Student: The surface this nanobody covers is a patch of strands and loops on a Rieske domain-containing protein from unclassified Acidobacteriota. Both chains are numbered sequentially, without an antibody scheme.

The target: MAEWVEVARVSDIPSSTTKRVEVRGLALALFNLDGQFFALEDTCPRDEGSLSQGDLFGDLVQCPVEACKYELATGHCITFDARVQAFEVKVEGAAVKVKLD

The starting binder: QVQLQESGGGLVQSGGSLRLSCAASRNIVRFDIMGWYRQAPGNQRELVASILGGDIVYYVDSVKGRFTISRDIAENTVYLQMNSLNPEDTAVYYCKGWSDGRLEWDSYWGKGTQVTVSS

Computed backbone of the complex, before any changes:
Amino acid sequence: MAEWVEVARVSDIPSSTTKRVEVRGLALALFNLDGQFFALEDTCPRDEGSLSQGDLFGDLVQCPVEACKYELATGHCITFDARVQAFEVKVEGAAVKVKLD
Amino acid sequence: QVQLQESGGGLVQSGGSLRLSCAASRNIVRFDIMGWYRQAPGNQRELVASILGGDIVYYVDSVKGRFTISRDIAENTVYLQMNSLNPEDTAVYYCKGWSDGRLEWDSYWGKGTQVTVSS
């Protein structure tokens, strides 16, 4: 059953920044884009680059190794045939929560 | 305020062609990345093609060989040539641009243009 898991505090992720977290053995990249939060699997499947170390291009994140650009909302790459898992995110109080199975 | 405007949509028979255009309302904003998306009724909006810079292109498998994305950098316009159209290509087509504004990246959607392919 899916459940909402706190993975960070809102204050840990200022606007236009990213944070890597590990929860239940899964590495996630968390993004704050002007108060809207997103969560992607942190590892780029093409080159194993860390998306939390990548640069933001609006609502895209660029993998630092091969320059793949992923949509924050969907995890789909717009530059190559690739995708990462995207996770539902919500903010409750000061907690950033991600929906995990 | 920057707005993207698509044109060139319409009704076409299966096997036909259409050329979509997308232009910014002002030439002050230059887009480093541009893409075409489409949304069929009941589906999520999905990427169709993208272009980085002047000539680095990507296409999703369902349109490879039939669609060509291109751009005119001087006119700040992106095009989608759609050939060999079939009914599954029926959708509202949207352009999207990404630009580095004043110290931060932004993205901008167009308003959409309907493409309808009859059998």

Tutor: The patch has greasy residues, Phe57, Leu60 and Ile78, among charged ones, Asp59, Lys69, Glu71 and Asp81. Every structure and binding verdict here comes from computation, not experiment. The best design so far is our baseline.

Student: Is L52E/Y58H, in the binder's CDR2, an upgrade or a downgrade?

Tutor: A large predicted downgrade. Leu52 lies against target Lys69 and Thr79, and Tyr58 along the target loop from Ile78 to Asp81. The variant has no reliable pose, so contacts cannot say why.

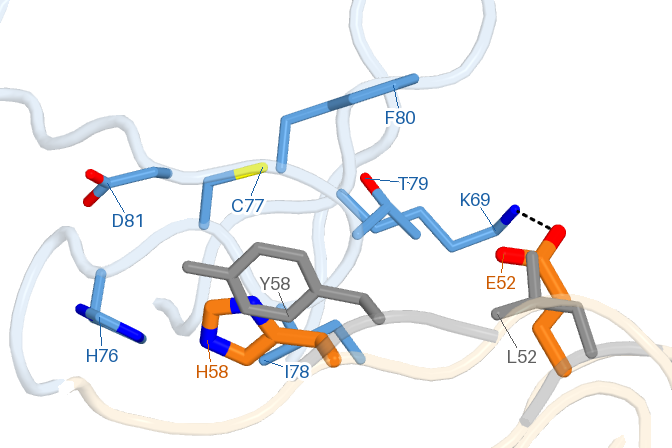
L52E/Y58H near target Lys69 and Ile78 to Asp81, with old side chains gray, new ones orange and target residues blue. Dashes in these pictures mark polar contacts in a single prediction; the text goes by what most predictions agree on, which may be fewer bonds.

Student: Should S50H/L52F/W105F/S107G bind worse than the baseline?

Tutor: Yes, far worse, with no dependable pose predicted. Binder Ser50 hydrogen-bonds to the backbone of target Ile78, where histidine may be too bulky. The changes also alter contacts with target Lys69, Phe57 and Asp59, so blame is uncertain.

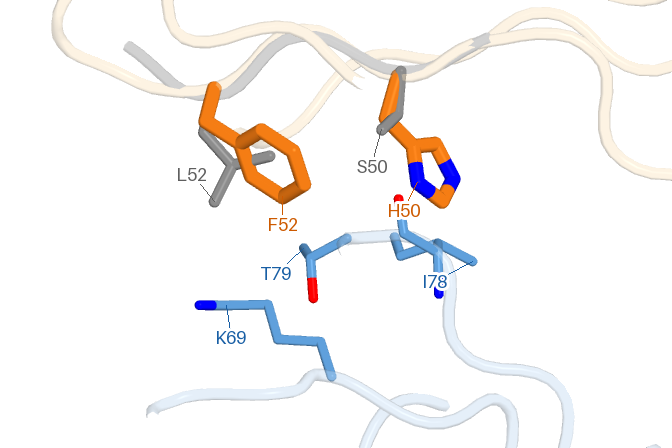
S50H and L52F overlaid on the baseline pose, near target Lys69, Ile78 and Thr79.

Student: Does L52E/Y58H/S107V retain less affinity?

Tutor: No, it is predicted to hold more, and becomes the baseline. Glu52 forms a salt bridge with target Lys69, and His58 covers the same loop as tyrosine. In CDR3, Ser107 only grazes target Asp59, whereas Val107 rests against Gly58 and Asp59. Binder Trp105 also gains a hydrogen bond to the target's Leu56 backbone. Only S107V separates this from the first design, so valine makes the difference here, perhaps by steadying CDR3.

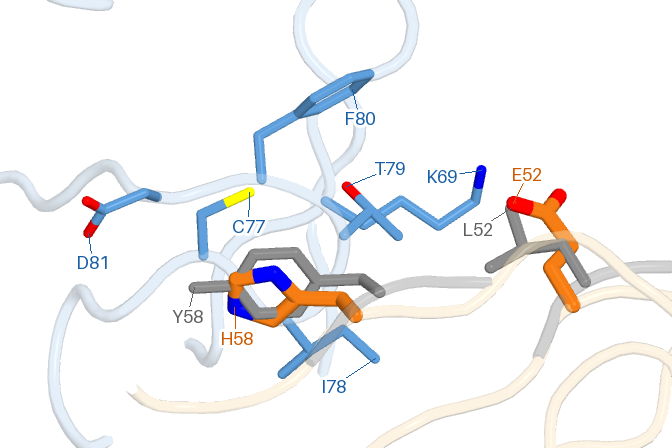
L52E/Y58H beside target Lys69 and Ile78 to Asp81.

Student: Which way does D32L/H58I/W98L/D100N move binding?

Tutor: Sharply down, in a prediction that finds no firm pose. Binder Trp98 touches target Leu60 and Ile78 and hydrogen-bonds to Asp59. Leucine cannot supply that bond, which may matter, though the His58 ring goes too.

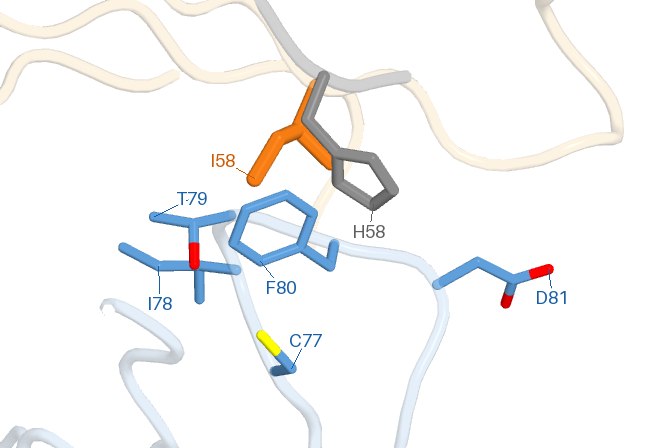
H58I overlaid on the baseline pose, along target Cys77 to Asp81.

Student: Should I33L/D55G bind worse?

Tutor: No, it should bind better, and both changes carry forward. In CDR1, Ile33 touches target Lys69 and Ile78; Leu33 meets Phe57, Ile78 and Thr79, plausibly a better home for a greasy side chain. Binder Glu52 picks up Thr79, while Tyr37 loses its packing on Glu71. Position 55 has no lasting contact either way, but could share the credit.

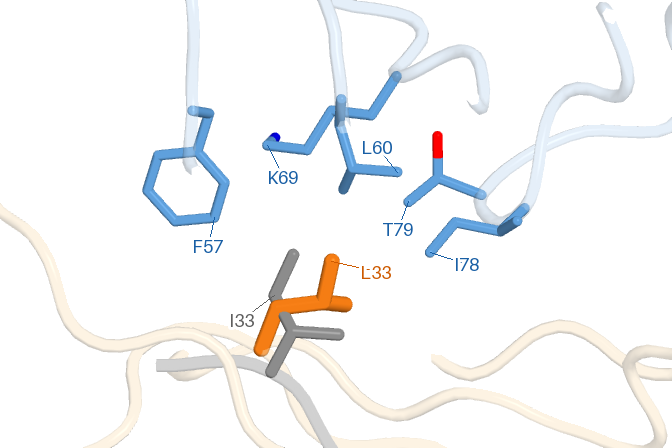
I33L among target Phe57, Leu60, Lys69, Ile78 and Thr79.

Student: Does D32T/K96P/D100Y/L103M lose affinity?

Tutor: Yes, it is predicted to retain far less, and its placement is unresolved. Proline removes binder Lys96's salt bridge to target Asp59 and may distort the base of CDR3. That is my suspect, since the other positions make little or no contact.

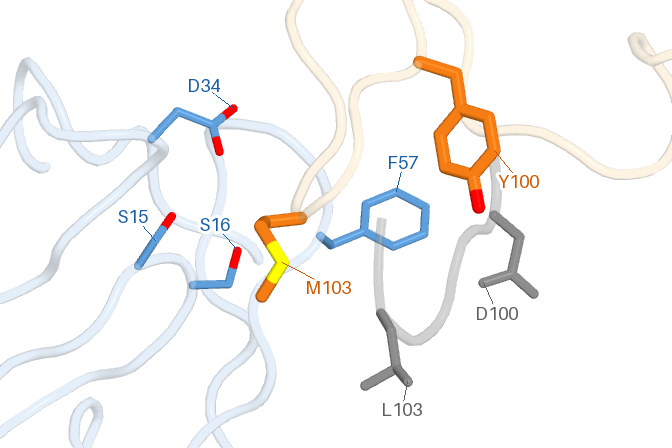
D100Y and L103M overlaid on the baseline pose, near target Ser15, Ser16, Asp34 and Phe57.

Student: Is S99A/D100L/E104R in CDR3 a step up or down?

Tutor: Neither; the prediction is a sideways move, so the baseline stays. Arg104 adds a hydrogen bond to target Ser16 and a salt bridge to Asp34, while binder Leu33 loses Thr79. Positions 99 and 100 stay clear of the target. Exposed polar contacts may gain little over contacts with water.

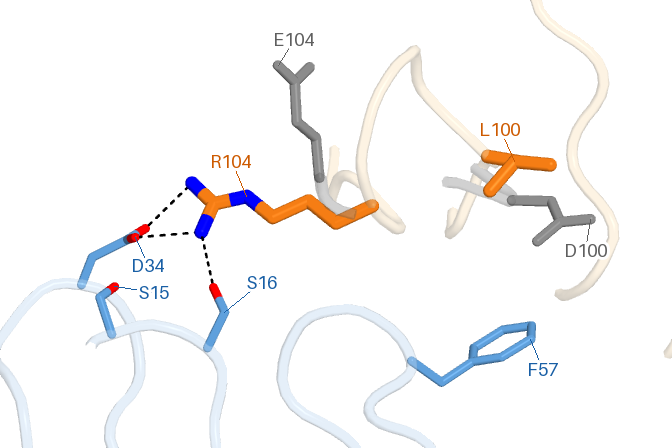
D100L and E104R near target Ser15, Ser16, Asp34 and Phe57.

Student: Would you expect D32E/S50E/W98R to bind worse?

Tutor: Yes, much worse, with no trustworthy model of the complex. Binder Trp98 now lies against target Phe57, Leu60 and Ile78, and Ser50 bonds to the Ile78 backbone. Burying charges at either site is probably costly.

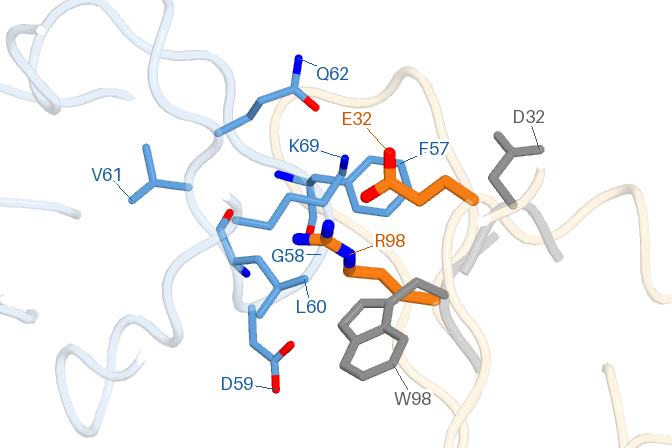
W98R and D32E overlaid on the baseline pose, near target Phe57 to Gln62 and Lys69.

Student: Does L33M/H58N/W105L keep less affinity?

Tutor: Yes, far less by prediction, and the pose is uncertain. Binder Trp105 only brushes target Gly58 here. Likelier costs are trading Leu33 for a floppier chain beside target Phe57, or losing the His58 ring along the Ile78 loop.

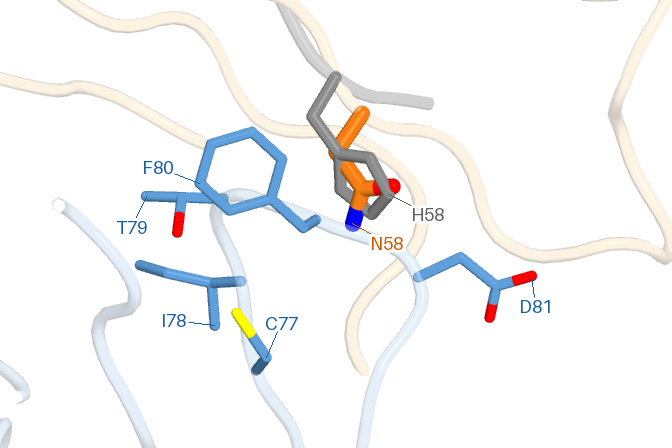
L33M/H58N/W105L at binder position 58, beside target Cys77 to Asp81.

Student: Upgrade or downgrade for L33E/S50Y/E52D/H58D?

Tutor: A steep computed downgrade, without a credible pose. Glu33 would bring charge to target Phe57 and Ile78, Tyr50 could crowd the Ile78 backbone, Asp52 may fall short of Lys69, and Asp58 may repel Asp81. Any could be responsible.

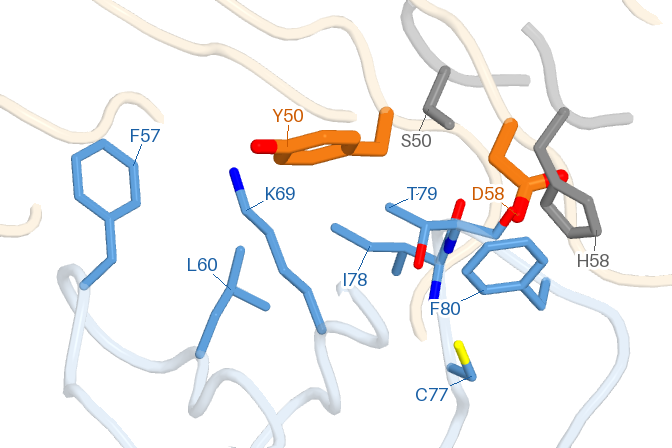
H58D and S50Y near target Lys69 and Cys77 to Phe80.

Student: Should D32I/S50R/L103M bind less well?

Tutor: Yes, the predicted drop is large, and no pose is convincing. Of these binder positions, only Ser50 makes a firm contact, its bond to target Ile78. Histidine, glutamate, tyrosine and arginine there all accompany losses, suggesting little room.

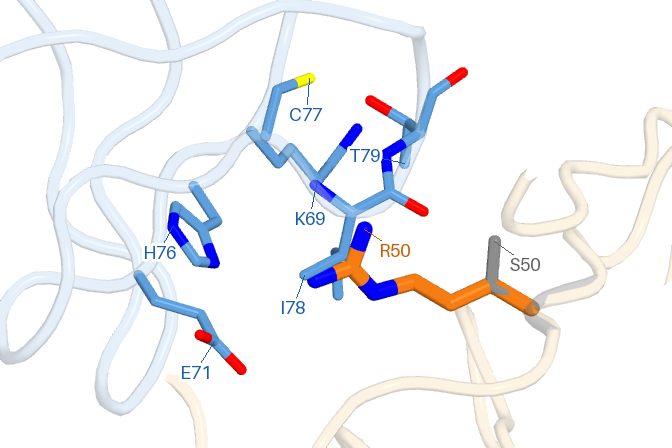
S50R overlaid on the baseline pose, near target Lys69, Glu71 and Ile78.

Student: Does D32Y/H58S/K96D retain less affinity?

Tutor: Yes, much less is expected, with no settled pose. Asp96 would face target Asp59 with a like charge instead of a salt bridge, and Ser58 offers the Ile78 loop little surface.

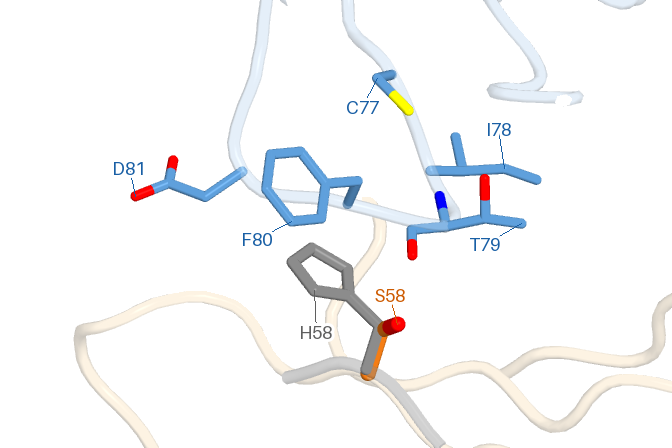
H58S overlaid on the baseline pose, along target Cys77 to Asp81.

Student: Is D32Q/L33Y in CDR1 a gain or a loss?

Tutor: A heavy predicted loss, leaving the pose in doubt. Tyrosine may not fit where Leu33 meets target Phe57, Ile78 and Thr79. Binder Asp32 merely skims Phe57, yet every design replacing it fares badly, so it might help shape CDR1.

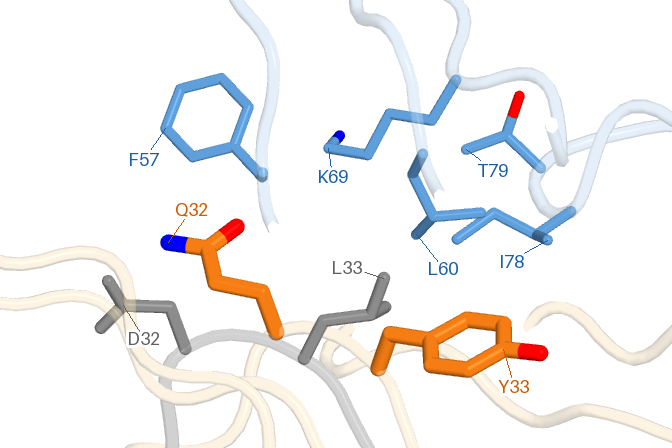
D32Q/L33Y near target Phe57, Leu60, Lys69, Ile78 and Thr79.

Student: Should I28D/G53L/G54D/D100L bind worse?

Tutor: No, it should bind better, and becomes the baseline. None of these binder positions touches the target consistently, before or after, and Leu33 loses target Thr79. The contacts do not explain the gain.

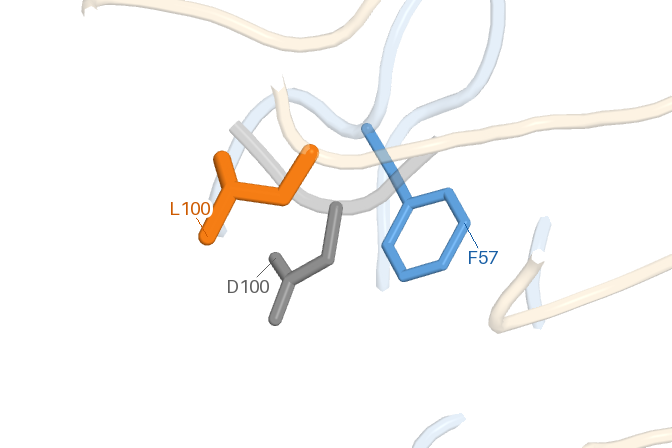
D100L near target Phe57.

Student: Does L33E/K96R/E104Y/V107R give up affinity?

Tutor: Yes, a great deal in the prediction, which cannot place it reliably. Glu33 again brings charge to target Phe57 and Ile78, and Arg107 replaces valine against Gly58 and Asp59. Arg96 keeps its charge but may fit differently. Removing binder Glu104's like charge near target Asp34 does not rescue the design.

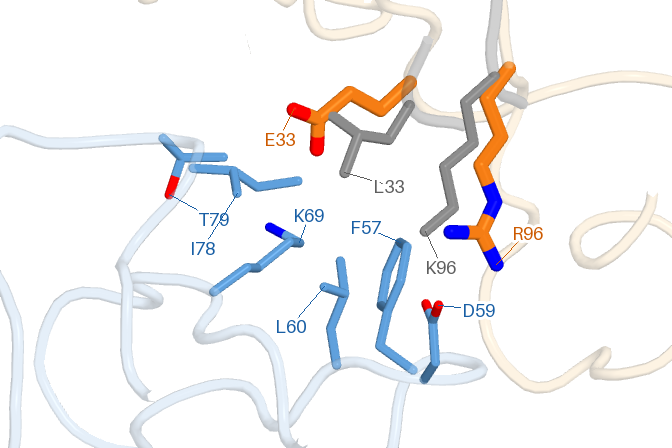
L33E and K96R overlaid on the baseline pose, near target Phe57, Asp59 and Ile78.

Student: Is R30I/I56S/W105Q an upgrade or a downgrade?

Tutor: A predicted upgrade, so it carries forward. Binder Trp105 rests on target Phe57 and Gly58; Gln105 makes no lasting contact, but Leu100 now meets Phe57. CDR3 may settle better this way, although positions 30 and 56, both out of contact, could contribute.

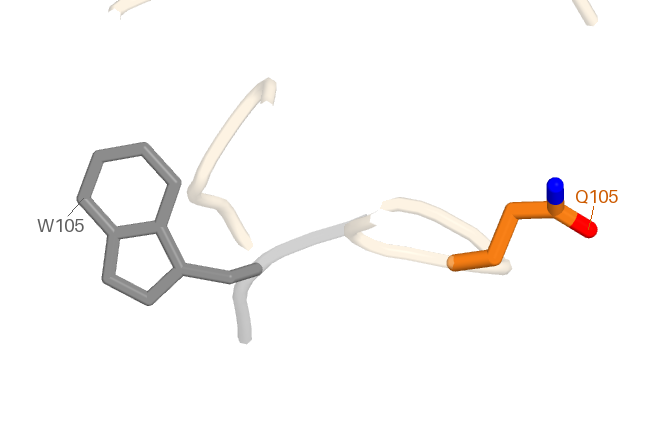
W105Q, with the old binder laid onto the new pose and no target residue close enough to draw.

Student: Which design is best overall, and what does this target want?

Tutor: That last one, which has a confidently modelled interface and is predicted to bind far better than the start: QVQLQESGGGLVQSGGSLRLSCAASRNDVIFDLMGWYRQAPGNQRELVASIELDGSVHYVDSVKGRFTISRDIAENTVYLQMNSLNPEDTAVYYCKGWSLGRLEQDVYWGKGTQVTVSS

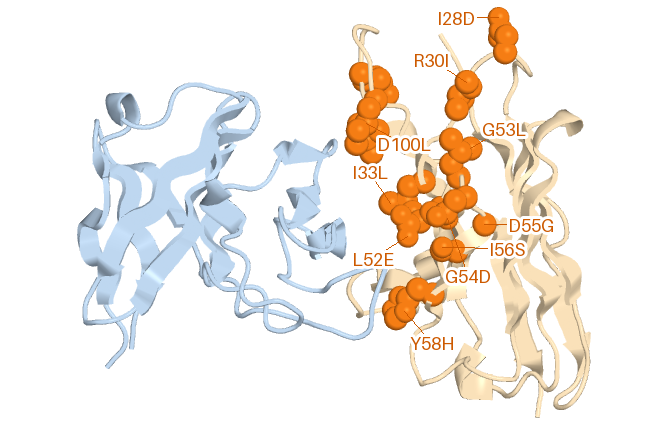
The final complex, target pale blue and binder pale orange, with side chains that differ from the start as orange spheres.

Tutor: The predictions favor greasy cover for target Phe57, Leu60 and Ile78, supplied between them by binder Leu33, Leu47, Trp98 and Leu100. Around that core, they favor Lys96 and Trp98 bonding to target Asp59, Glu52 pairing with Lys69, and Tyr37 bonding to Glu71. The binder does best with a small hydroxyl at 50 for the Ile78 backbone, a ring at 58 along the Ile78 loop, and valine at 107 against target Gly58 and Asp59.

They disfavor charge at binder positions 33 and 98, bulk at 50, and replacing Lys96 or Asp32. Those changes always come with others, so each warning remains an inference.